Designing a minibinder against a Streptomyces DUF3806 protein

The target is a DUF3806 domain-containing protein from Streptomyces, possibly just one domain of it.

Target sequence: MSTVDERAPRAREMRPYAAAFVARVTAGNRLPLDYSVASLRIVDFLIDGLRKGGADRDRVRGALLGLGAYVGEVLVRHAGAVWVDYDADQRAYFGQPVGVRMPDERVWNPLGKVRNRFDLGGPDESLQTFYLTLHGRARKAAA

The binder is a helical protein of 80 residues.

Starting design: MSEEERIKKRVEEFKEILESEDVDENQIKELFELLRAGVIPEVQEALGMTIDELFDKLDEINDKMADVFSAEDWLDLLEN

The site centers on the target helix carrying R41, I42, F45 and L46, flanked by a loop containing N29 to P32 and another containing A55. All structures and outcomes here are a computer's predictions, plausible guesses that have not been measured.

Each mutant makes one replacement in the current lead, the best design so far, and is compared with it. The starting design is the first lead.

1. Q: Binder F55, in helix 4, rests against target R41, I42 and F45, with a backbone hydrogen bond to R41. What does F to L at position 55 do?

A: The mutant underperforms in silico and is dropped. Leucine reaches the same residues, but the hydrogen bond goes, as does one from binder D52 to target Q128. The smaller side chain probably fills the space less well.

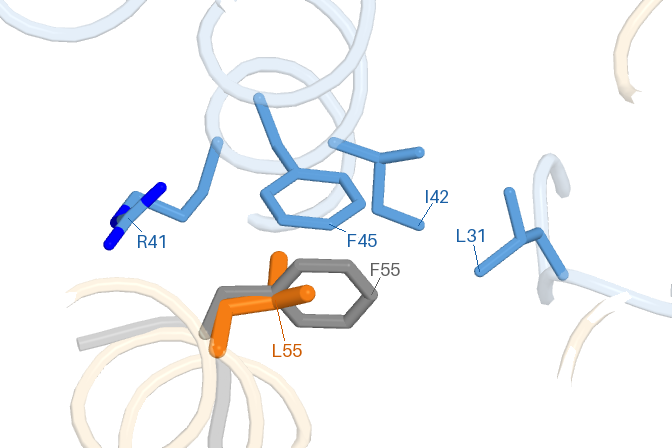
F to L at binder position 55 near target L31, R41, I42 and F45, with the old side chain gray, the new one orange and target residues blue. Dashes in these pictures mark polar contacts in a single prediction; a bond that most other predictions lack is treated as absent in the text.

2. Q: Binder G38, in a loop, grazes target N29 and R30. How does G to Y at position 38 fare?

A: It is predicted to be damaging and is discarded. Tyrosine finds no steady partner, the binder shifts, and binder A71 loses its backbone hydrogen bond to target G53. The loop may need glycine's small size or backbone freedom.

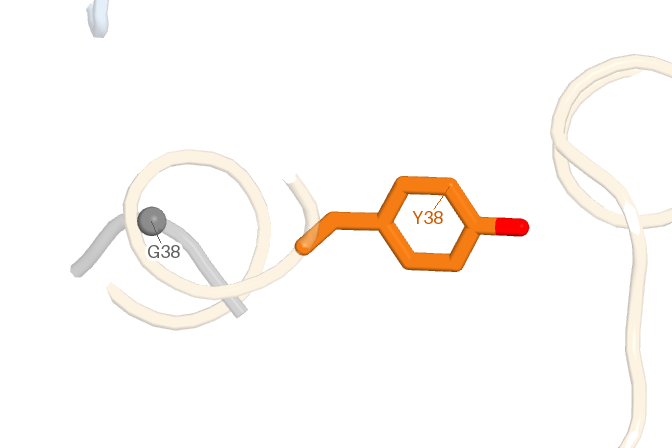
G to Y at binder position 38, with the old binder overlaid on the new pose and no target residue near enough to draw.

3. Q: Binder F55 still lies against target R41, I42 and F45. What about F to W at position 55?

A: This mutant underperforms in silico, so phenylalanine stays. Tryptophan touches the same residues without the backbone hydrogen bond, and binder I51 loses contact with target R41. The larger ring may disturb the packing around it.

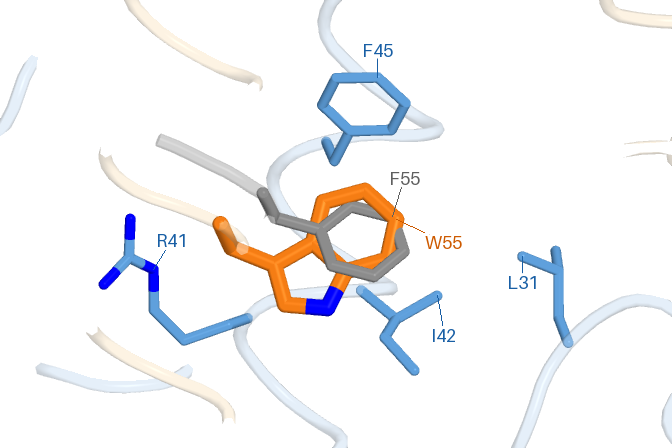
F to W at binder position 55, near target L31, R41, I42 and F45.

4. Q: Binder P41, in helix 3, has no steady target contact. What follows from P to I at position 41?

A: The replacement is predicted to be tolerated, but is not kept. Isoleucine also finds no lasting partner, which likely explains the unchanged result.

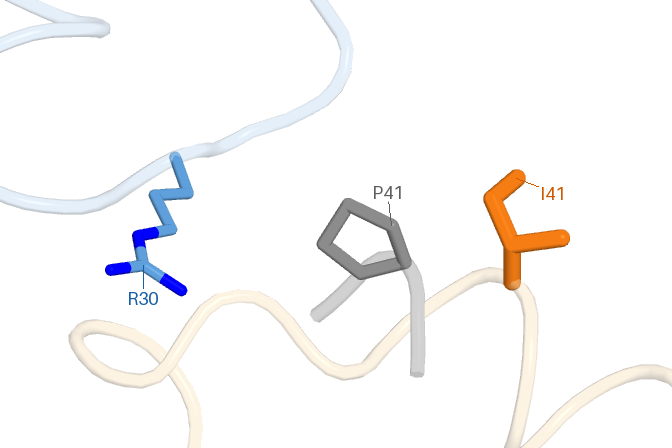
P to I at binder position 41, near target R30.

5. Q: Binder L77, in helix 5, touches target N29 and hydrogen-bonds to it through the backbone. How does L to M at position 77 compare?

A: The two designs perform alike in silico, and leucine stays. Methionine keeps both interactions, as might be expected from a similarly sized hydrophobic residue on the same backbone.

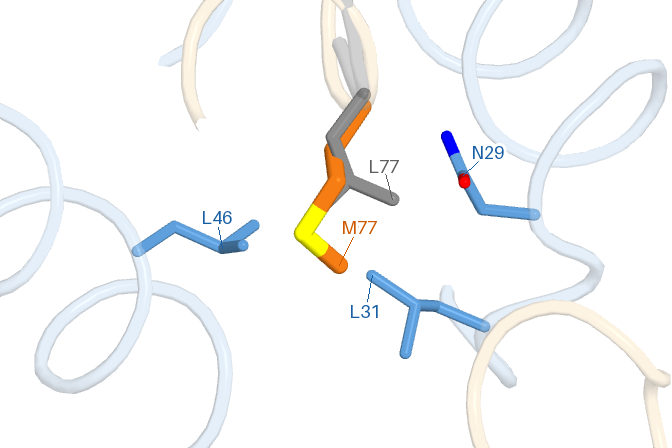
L to M at binder position 77, near target N29, L31 and L46.

6. Q: Binder Q44, in helix 3, makes no lasting contact with the target. What does Q to I at position 44 do?

A: The mutant outperforms in silico and becomes the current lead. Isoleucine only brushes target P32, while binder W74 loses its contacts with target G49 and L50. Hydrophobic cover near the proline may help, but the contacts do not really explain the gain.

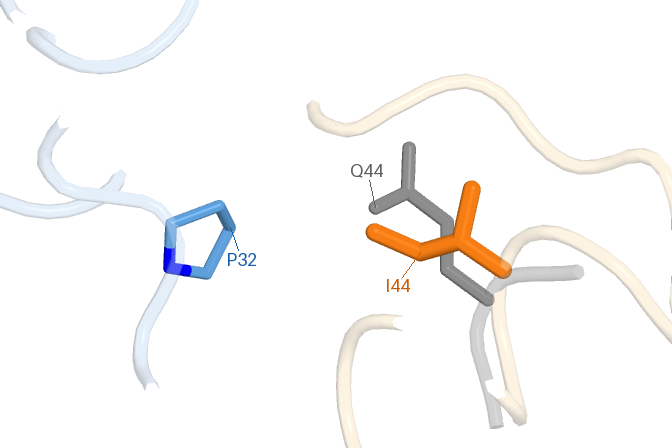
Q to I at binder position 44, near target P32.

7. Q: In the current lead, binder E42 in helix 3 forms a salt bridge with target R30. What happens with E to K at position 42?

A: The charge reversal is predicted to be tolerated, and the lead is unchanged. Lysine has no steady partner, and binder W74 regains target G49 and L50. Either the salt bridge contributes little or other adjustments offset its loss.

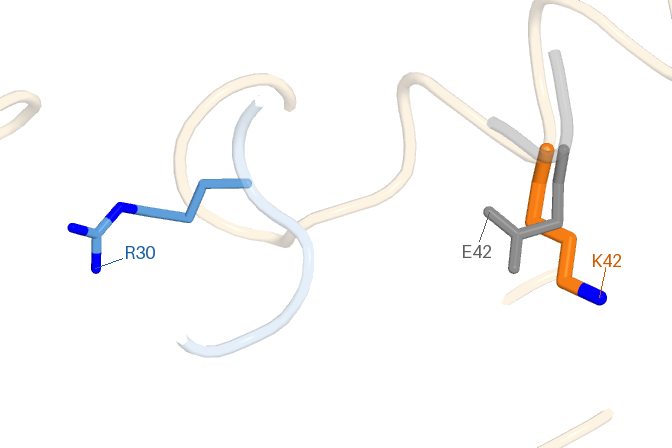
E to K at binder position 42, near target R30.

8. Q: Binder N62, in helix 4, now makes only glancing contact with target K52. How does N to F at position 62 fare?

A: It is predicted to be advantageous and is carried forward. The new ring settles against target F45, which binder F55, L58 and W74 already touched in the starting design. An aromatic side chain probably covers this nonpolar surface better than a small amide.

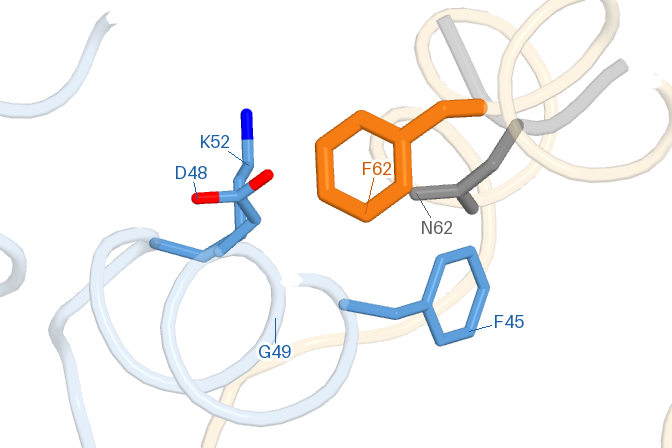
N to F at binder position 62, near target F45, D48, G49 and K52.

9. Q: Binder M65, also in helix 4, has no steady partner on the target. What comes of M to F at position 65?

A: This mutant outperforms in silico and takes over as the current lead. Phenylalanine has no steady partner either, but binder L35 now meets target F45 and binder D63 forms a salt bridge with target K52, while some helix 5 contacts are lost. The benefit is presumably indirect, perhaps through repacking within the binder.

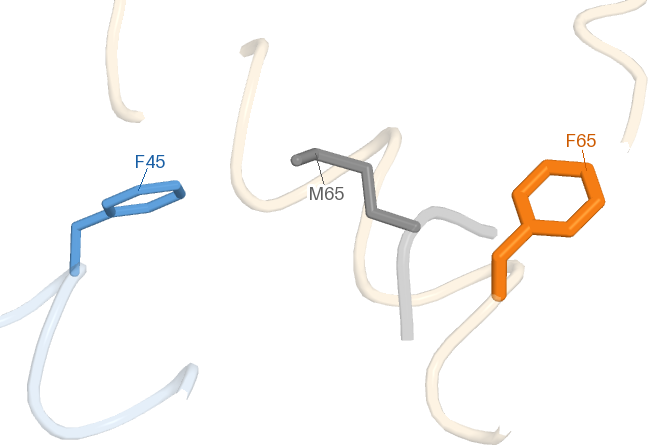
M to F at binder position 65, near target F45.

10. Q: Binder P41 now skims target N29 and P32. What does P to K at position 41 do?

A: The effect is neutral in silico, so proline remains. Lysine lies against target P32, while binder A71 loses some contact with target G53. Since isoleucine is also tolerated, this position seems undemanding.

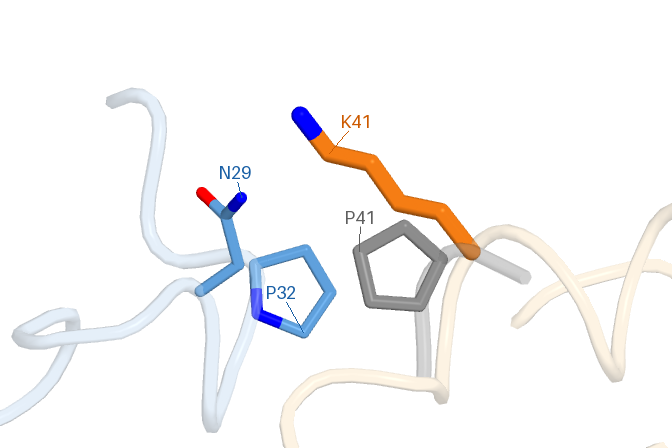
P to K at binder position 41, near target N29 and P32.

11. Q: Binder I28, in helix 2, has no steady target contact. How does I to A at position 28 compare?

A: The replacement is predicted to be advantageous and joins the current lead. Alanine also stays off the target, but binder G38 gains a backbone hydrogen bond to target R30, binder P41 meets the same arginine, and binder I40 reaches target L31. Removing bulk may let the binder settle against this loop, although binder A71 and L75 each give up some contact.

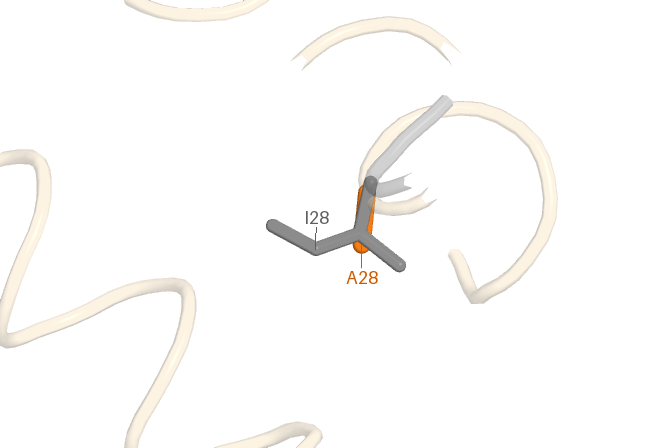
I to A at binder position 28, with no target residue near enough to draw.

12. Q: Binder N80, the last residue, lightly touches target R24, A27 and G28. What about N to L at position 80?

A: It performs about like the current lead in silico and is not adopted. Leucine nestles against target R24, V25 and A63. A chain end may be too mobile for such contacts to add much.

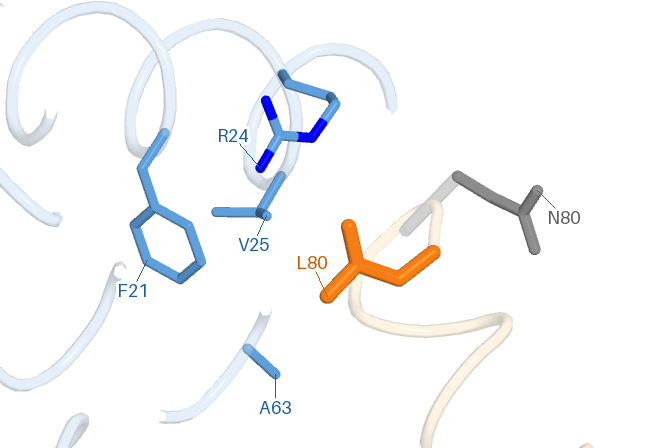
N to L at binder position 80, with the old binder overlaid on the new pose, near target F21, R24, V25 and A63.

13. Q: Binder A66, in helix 4, sits against target K52. What follows from A to G at position 66?

A: Glycine is predicted to be tolerated, but alanine is retained. The contact with target K52 fades to a light touch, suggesting that it carries little weight.

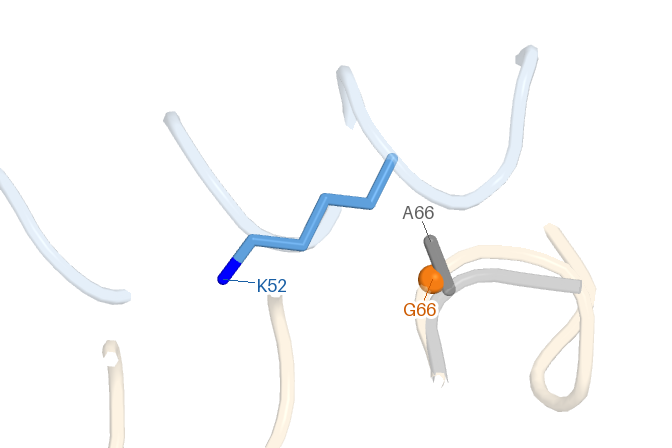
A to G at binder position 66, near target K52.

14. Q: With binder A66 still against target K52, what does A to K at position 66 do?

A: There is no clear change in silico, and the lead stands. The new lysine still touches target K52, and its flexibility may keep the like charges apart. Position 66 appears to accept both short and long residues.

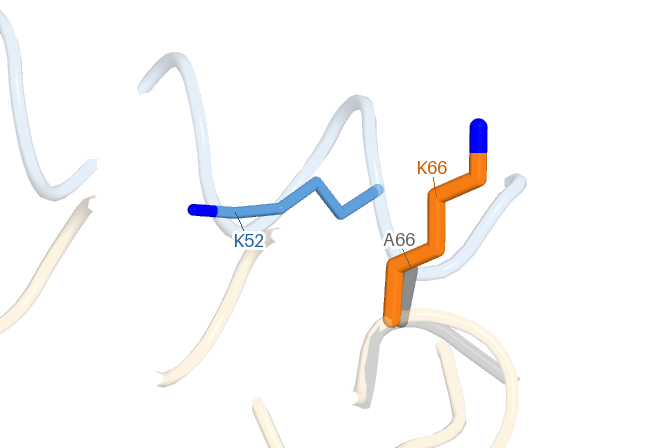
A to K at binder position 66, near target K52.

15. Q: Binder F55 now contacts target L31 as well as R41, I42 and F45, and retains its backbone hydrogen bond. How does F to Q at position 55 fare?

A: The replacement is predicted to be damaging and is rejected. Glutamine keeps target R41 and F45 but loses L31, I42 and the hydrogen bond. A polar amide is probably a poor match for these hydrophobic side chains.

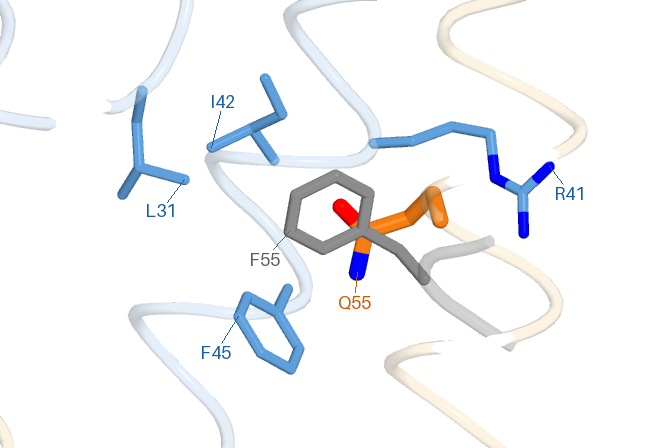
F to Q at binder position 55, near target L31, R41, I42 and F45.

16. Q: Binder L75, in helix 5, leans on target L50 and R59. What happens with L to M at position 75?

A: Methionine is predicted to be tolerated and is not carried forward. It keeps target L50 and trades R59 for V60, so either hydrophobic side chain seems adequate.

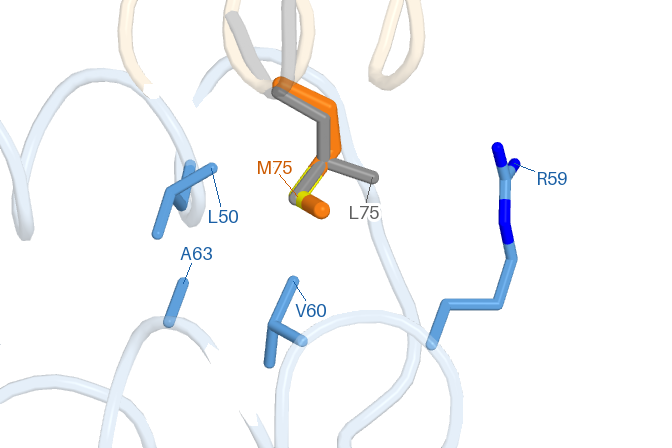
L to M at binder position 75, near target L50, R59, V60 and A63.

17. Q: Binder F55 touches target L31, R41, I42 and F45. What does F to W at position 55 do in the current lead?

A: The mutant underperforms in silico and is set aside. Tryptophan keeps the backbone hydrogen bond this time, but trades target L31 for P32, and binder G38, P41 and E42 all lose their contacts with target R30. Since leucine and glutamine also fare worse, the fit likely depends on size and shape, beyond hydrophobicity or that hydrogen bond alone.

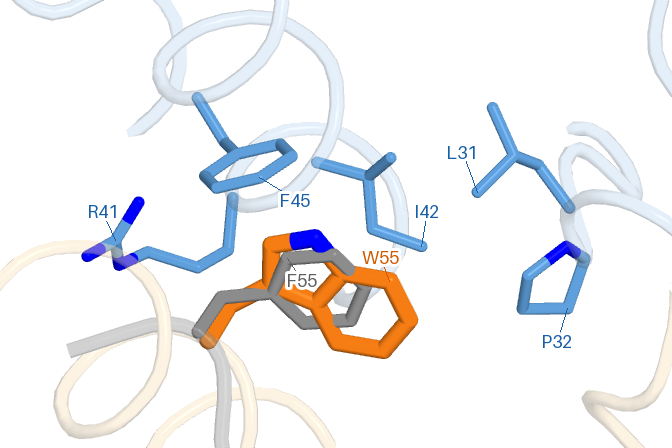
F to W at binder position 55, near target L31, P32, R41, I42 and F45.

The best design overall is mutant 11, which carries Q to I at position 44, N to F at position 62, M to F at position 65 and I to A at position 28. It far outperforms the starting design in silico, and its interface is predicted with confidence.

Final design: MSEEERIKKRVEEFKEILESEDVDENQAKELFELLRAGVIPEVIEALGMTIDELFDKLDEIFDKFADVFSAEDWLDLLEN

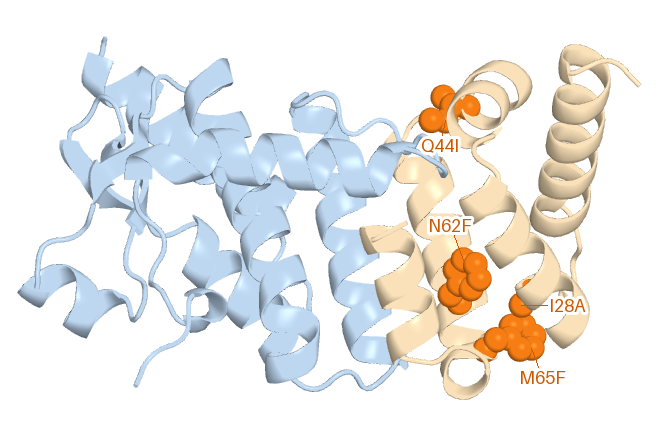
The final complex, with the target pale blue, the binder pale orange and side chains that differ from the start as orange spheres.

The predictions favor a binder that surrounds target F45 with hydrophobic side chains: phenylalanine at binder positions 55 and 62, supported by L35, L58 and W74. Binder I40 and I51 extend this surface toward target L31, P32 and I42, while binder L75 and L78 cover target L50. Binder D56, D59 and D63 supply acidic partners for target R41 and K52, though neither they nor most of the supporting residues are tested by replacement.

Positions with little or no target contact also matter, with the predictions favoring alanine at binder position 28, isoleucine at 44 and phenylalanine at 65. Binder positions 41, 42, 66, 75, 77 and 80 accept the replacements tried without clear gain. The predictions argue against tyrosine in place of binder G38, and against a smaller, larger or polar substitute for binder F55.